Engineer: A phenylalanine on a helix of Darcynin, from Actinomycetes, shares the binding site with several tryptophans and charged side chains.

The target is: MSAAKTEPPVTAFMLVKTTPEWLALTVQERVDAFTTQVLPAIEAKTTGVRSRFYDTEFYSARVTDVWVWEAEDHHAYQRLIDALRETPFWDRYFEVIDLLVGTENGYARTYGLEPVATITT

The starting minibinder is: SREISKEEIEEVIENSEDILKDLERLIEEAGDRAEELFDRLMDAVYELEDEGKISYRRAFQIAVIINFLRKHYRRRNQ

Modelled complex:
Amino acid sequence: MSAAKTEPPVTAFMLVKTTPEWLALTVQERVDAFTTQVLPAIEAKTTGVRSRFYDTEFYSARVTDVWVWEAEDHHAYQRLIDALRETPFWDRYFEVIDLLVGTENGYARTYGLEPVATITT
Amino acid sequence: SREISKEEIEEVIENSEDILKDLERLIEEAGDRAEELFDRLMDAVYELEDEGKISYRRAFQIAVIINFLRKHYRRRNQ
Repeated sequence: MSAAKTEPPVTAFMLVKTTPEWLALTVQERVDAFTTQVLPAIEAKTTGVRSRFYDTEFYSARVTDVWVWEAEDHHAYQRLIDALRETPFWDRYFEVIDLLVGTENGYARTYGLEPVATITT
Repeated sequence: SREISKEEIEEVIENSEDILKDLERLIEEAGDRAEELFDRLMDAVYELEDEGKISYRRAFQIAVIINFLRKHYRRRNQ
């Protein structure tokens, strides 16, 4: 598939709940765990991915944090998820509750709320 | 609490050998301005990566460290 030429960047909102194991770690331990266990696995599978992390515990007890992943294209995003699922990130440090994926503007309508949309002129 | 300069932020991101320790120091020095500093740090990381002054790996690692520190700071100082 040659869609990489025209594929837009992907934004993924990864809704998570921190686990007791993660909460028990100090900041240094979290950095060490990420640097030795998670980052190498990501680097082995993908590039062109950036992250932000939002504290959402004021809005939801179920979703305590949101990892926002910016991937250069859909394939970079897919490889990121493949990588994360092989590390303690997935289900050991964070319970991944949902993934909401889209492109800037119309994200919810384009990706997560309807079947593939057909635009008719 | 003091105003942390852009030049000092960039020096730490580019050259620090113990990035967690040096970022913790900047956050302590920023005091009440720490939330603003986190935003400035994140912007600087990606700006420096775009300019080729730090590697993709270093940028990714530092961005993650900033995120973990922000969460920790809020728990201690909220």

Analyst: That is the target's F34, which binder helix 4 covers while helix 3 meets a target strand. Every structure and outcome here is computed, and none is measured.

Engineer: What does V64→T/K71→W do in binder helix 4?

Analyst: The design ranks worse than the start. T64 keeps touching target F34. W71 trades salt bridges with target D55, E57 and D65 for added packing on L23 and R30 and a hydrogen bond to D65. Either mutation could be responsible.

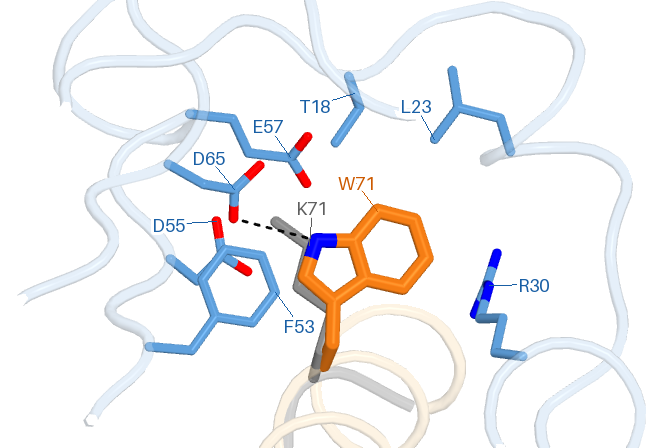
K71→W near target R30, D55 and D65, with the old side chain gray, the new one orange and target residues blue. Each close-up shows one of several predicted models, with close polar atoms joined by dashes; some don't hold up in repeat predictions, and the text doesn't count them.

Engineer: And R57→I/N67→S/F68→I, in the same helix?

Analyst: It ranks far better and becomes the running best. I57 gives up a salt bridge with target E43 but reaches I42, while S67 stays against target F53. I68 leaves target F34 and W67, adds V27, and keeps W22, R30 and V31. Compact hydrophobic side chains may fit these helices better, though the credit cannot be divided.

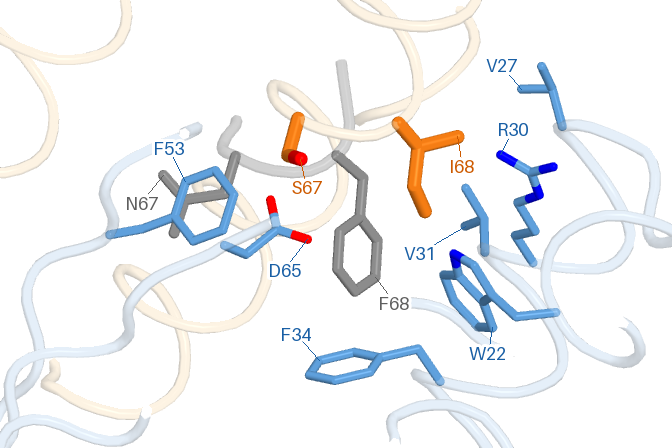
F68→I/N67→S with target W22, V27, R30, V31 and F53.

Engineer: How does D50→S/I68→E/H72→S fare?

Analyst: Far worse. On helix 3, S50 loses the salt bridge to target R50, and S72 scarcely reaches target V27. E68 bonds with target W22 and R30 but abandons V27 and V31, suggesting that polar pairing may not repay lost hydrophobic cover.

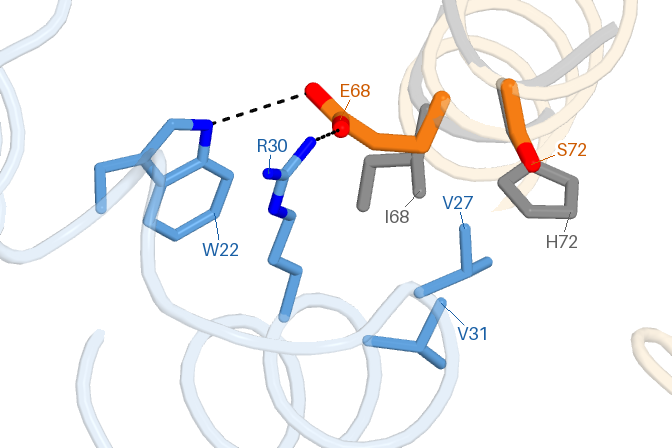
I68→E/H72→S with target W22, V27, R30 and V31.

Engineer: What about E49→D/V64→A/R74→P?

Analyst: That ranks worse. D49 gains a salt bridge with target R50, but A64 falls short of target W67, and P74 lets go of target D55 and F58. Proline may also disturb the binder's helix.

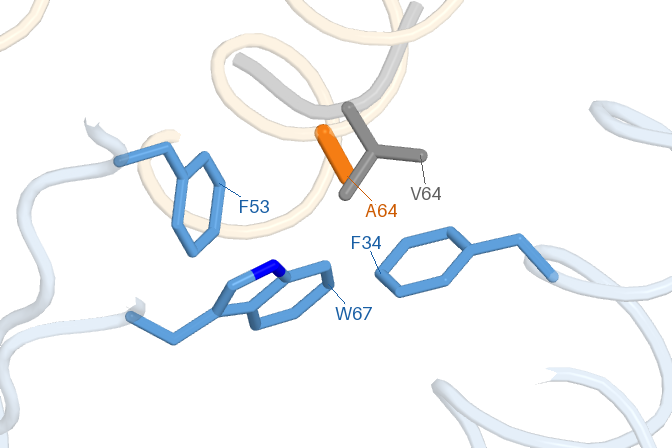
V64→A with target F34, F53 and W67.

Engineer: And I57→R/I68→F/K71→W?

Analyst: The design ranks far worse. R57 regains its salt bridge with target E43 but loses I42, and F68 exchanges target V27 for F34 and W67. W71 also leans on target W22 and R30, so the two large rings may crowd that patch.

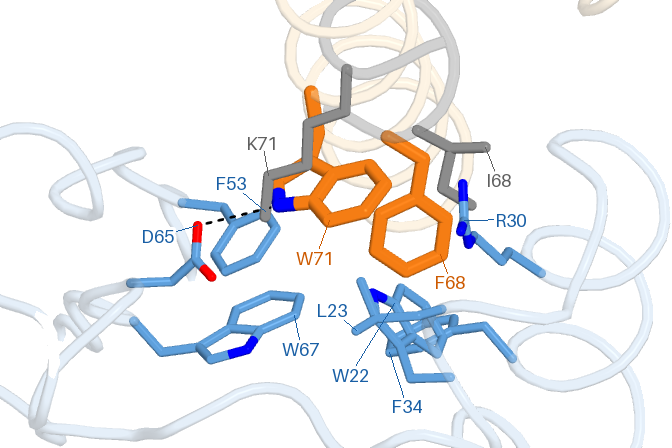
I68→F/K71→W with target W22, L23, R30 and F34.

Engineer: What happens with V64→T/I68→F?

Analyst: It ranks worse. T64 keeps valine's partners, target F34 and W67, while F68 again trades target V27 for F34. A hydroxyl against aromatic rings, or extra bulk at binder position 68, could be the cost.

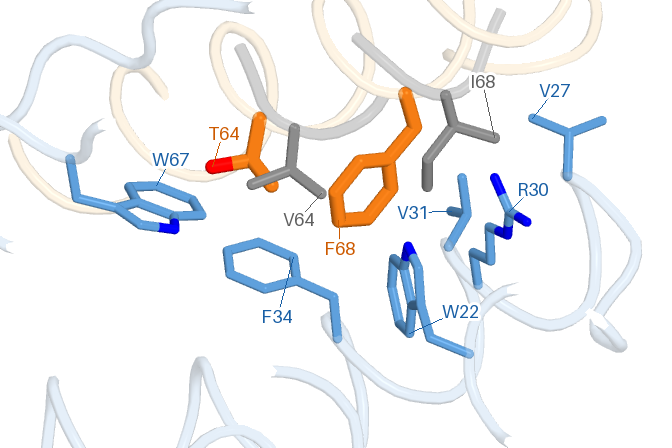
I68→F/V64→T with target V27, V31, F34 and W67.

Engineer: How about M42→T/F60→L?

Analyst: This ranks better, and both mutations carry forward. Binder position 42, on helix 3, has no lasting target contact either way. L60 keeps target L39, I42 and W67 while releasing F34 and W69, and binder A63 and V64 now reach target F53. The smaller leucine may let helix 4 settle against that strand.

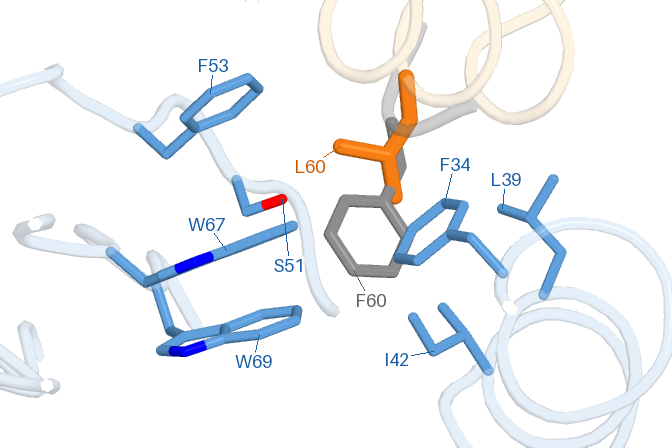
F60→L with target F34, L39, I42, W67 and W69.

Engineer: And I65→L/L69→F?

Analyst: Worse than the running best. L65 still meets target V31, and F69 gains a hold on target V27. However, L20 on binder helix 2 loses target V27 and Q28, so the new packing may displace the old.

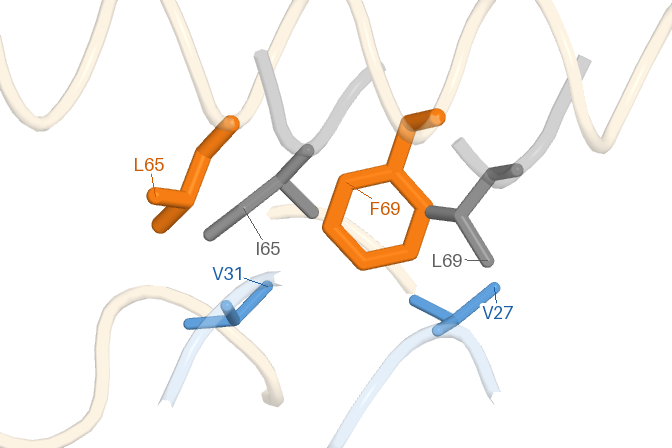
I65→L/L69→F with target V27 and V31.

Engineer: What does K71→I/H72→E do?

Analyst: It ranks about the same, so the running best stands. I71 loses salt bridges to target D55 and D65 but still touches E57, and E72 stays on target V27. Those bridges seem dispensable, unless the second mutation compensates.

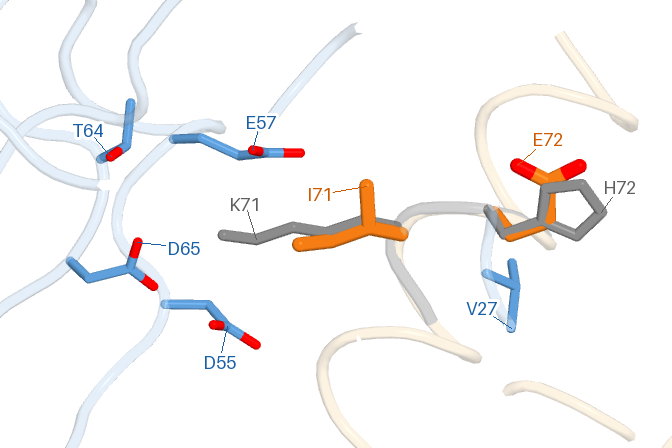
K71→I/H72→E with target V27, D55, E57 and D65.

Engineer: And Y56→W/I68→S/K71→R?

Analyst: That design ranks far worse. W56 moves onto target I42 and V49, losing a hydrogen bond to the S51 backbone. R71 pairs with target D55, E57 and D65, but S68 retains only target V27. Uncovering target W22, R30 and V31 is a plausible cost.

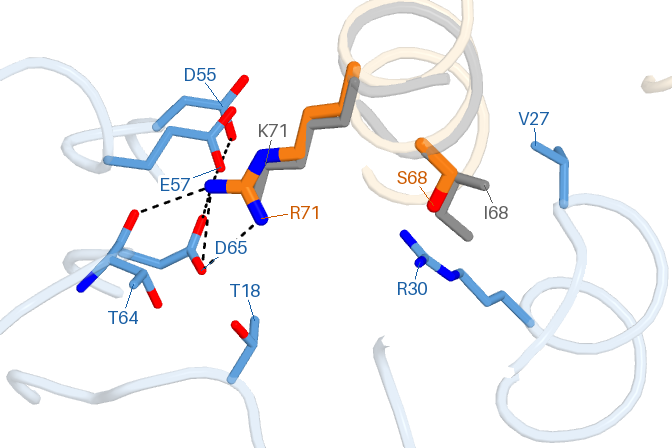
K71→R/I68→S with target V27, R30, D55, E57 and D65.

Engineer: Where does I57→D/R74→L/R75→S land?

Analyst: It ranks worse. L74 keeps contact with target F58, and S75 removes a positive charge near target R30. But D57 leaves target L39 and sets an acid beside E43, where repulsion probably outweighs that relief.

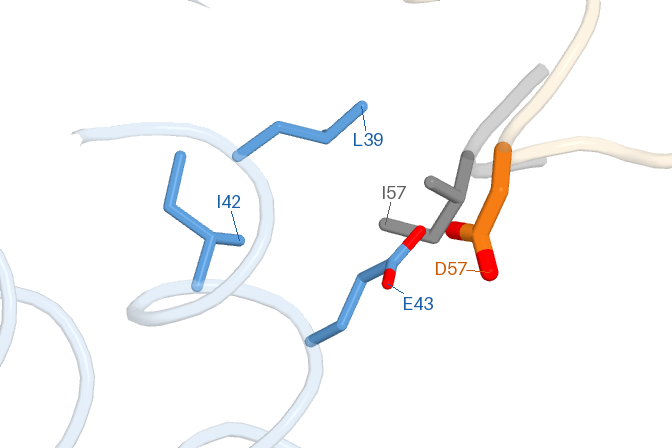
I57→D with target L39, I42 and E43.

Engineer: What about E49→K/L60→F/L69→A?

Analyst: Far worse. Beforehand, L60 rests on target L39, I42 and W67, while E49 and L69 only graze the target. The mutated binder cannot be placed reliably, so contacts cannot explain the result.

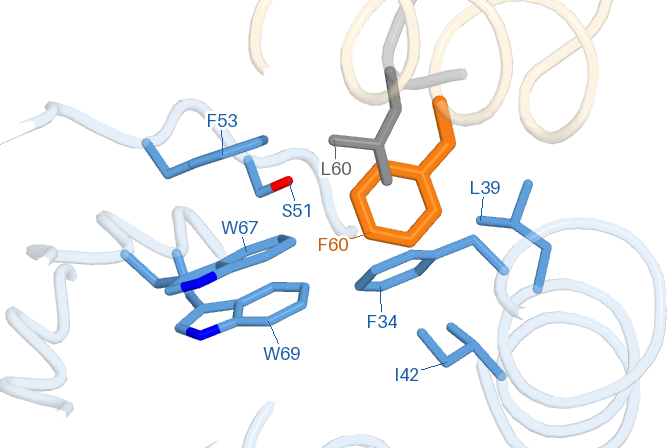
L60→F with target F34, L39, I42 and W67.

Engineer: And Y56→E/V64→T/K71→W?

Analyst: This one ranks worse. The binder shifts, with E56 bonding to the backbone of target G48 and V49 instead of S51. T64 hydrogen-bonds to target S51, and W71 swaps salt bridges for packing around target W22. Binder L60 loses target W67 and binder A63 loses target F53, which may matter more than the gains.

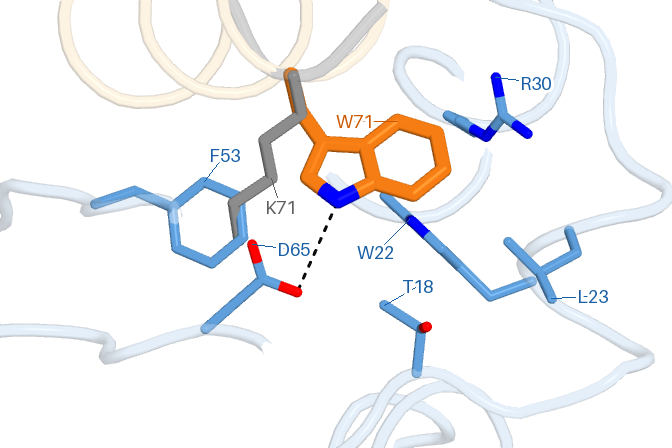
K71→W with target W22, L23, R30 and D65, the old binder laid onto the new pose.

Engineer: How does E49→R/L60→E compare?

Analyst: It ranks far worse. R49 brings a like charge near target R50. E60 hydrogen-bonds to target S51 but deserts L39, I42 and W67, and binder V64 loses target F53 and W67. A carboxylate probably suits this greasy patch poorly.

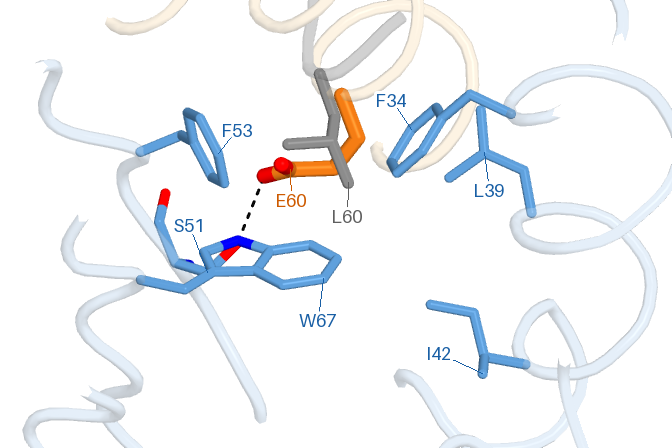
L60→E with target L39, I42, S51 and W67.

Engineer: And Y56→F/I62→T/A63→R?

Analyst: The design ranks better and is the new running best. Lacking the hydroxyl, F56 gives up the bond to target S51 and nestles against I42, V49, R50 and W69. R63 keeps its packing on target F53 and adds a hydrogen bond to that backbone. Binder position 62 stays off the interface, so F56 or R63 seems the likelier contributor.

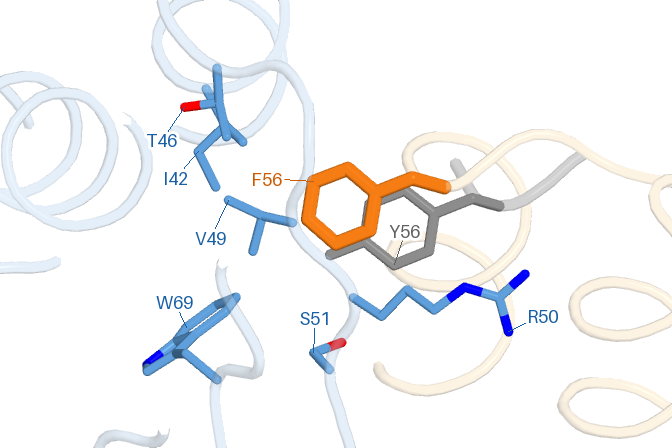
Y56→F with target I42, V49, R50, S51 and W69.

Engineer: What does F56→M/L60→N/R63→Y give?

Analyst: A far worse ranking. M56 loses target R50 and W69, and Y63 lies along the target strand without the F53 hydrogen bond. N60 turns from target F34, L39, W67 and W69 to bond with S51, again suggesting that polarity is costly there.

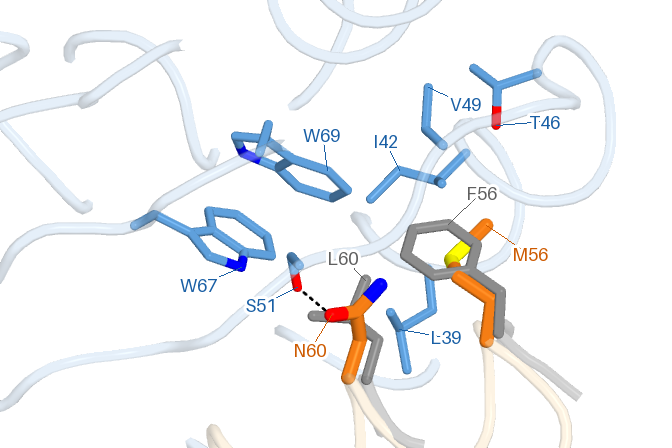
L60→N/F56→M with target L39, I42, S51, W67 and W69.

Engineer: And D50→N/Q61→F?

Analyst: It ranks far worse. N50 reduces the salt bridge with target R50 to a hydrogen bond, and F61 touches target T35 as well as L39. Binder Y46 and R63 both lose their bonds to the target F53 backbone, perhaps because either mutation changes how the helices sit.

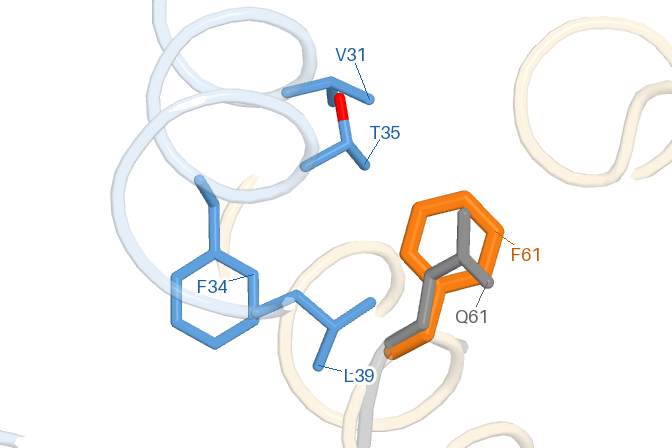
Q61→F with target V31, F34, T35 and L39.

Engineer: Which design is best overall?

Analyst: The one carrying M42→T/Y56→F/R57→I/F60→L/I62→T/A63→R/N67→S/F68→I. It ranks far better than the start, and its interface is predicted with confidence.

Its sequence is: SREISKEEIEEVIENSEDILKDLERLIEEAGDRAEELFDRLTDAVYELEDEGKISFIRALQTRVIISILRKHYRRRNQ

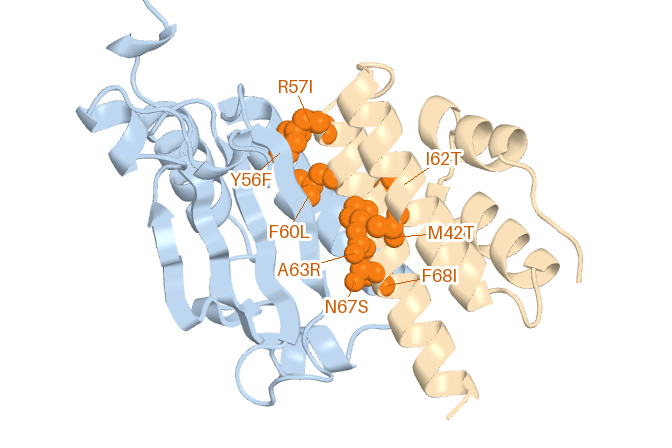
The final complex, target pale blue and binder pale orange, with side chains that differ from the start as orange spheres.

Engineer: So what does this target want from a binder?

Analyst: The predictions favor a hydrophobic face on helix 4, although mutations come in groups, so each preference is an inference. Binder F56 and I57 cover target I42, binder L60 and V64 meet target F34 and W67, and binder I68 spans target W22, V27, R30 and V31. Apart from the ring at 56, these are medium-sized aliphatic side chains.

Polar contacts are favored along the target's strand, where binder D50 pairs with target R50, and binder Y46 and R63 bond to the target F53 backbone. The salt bridges of binder K71 appear less important. On the binder, the predictions argue against polar residues at 60 or 68, an acid at 57, alanine or threonine at 64, and large rings at 68 or 71.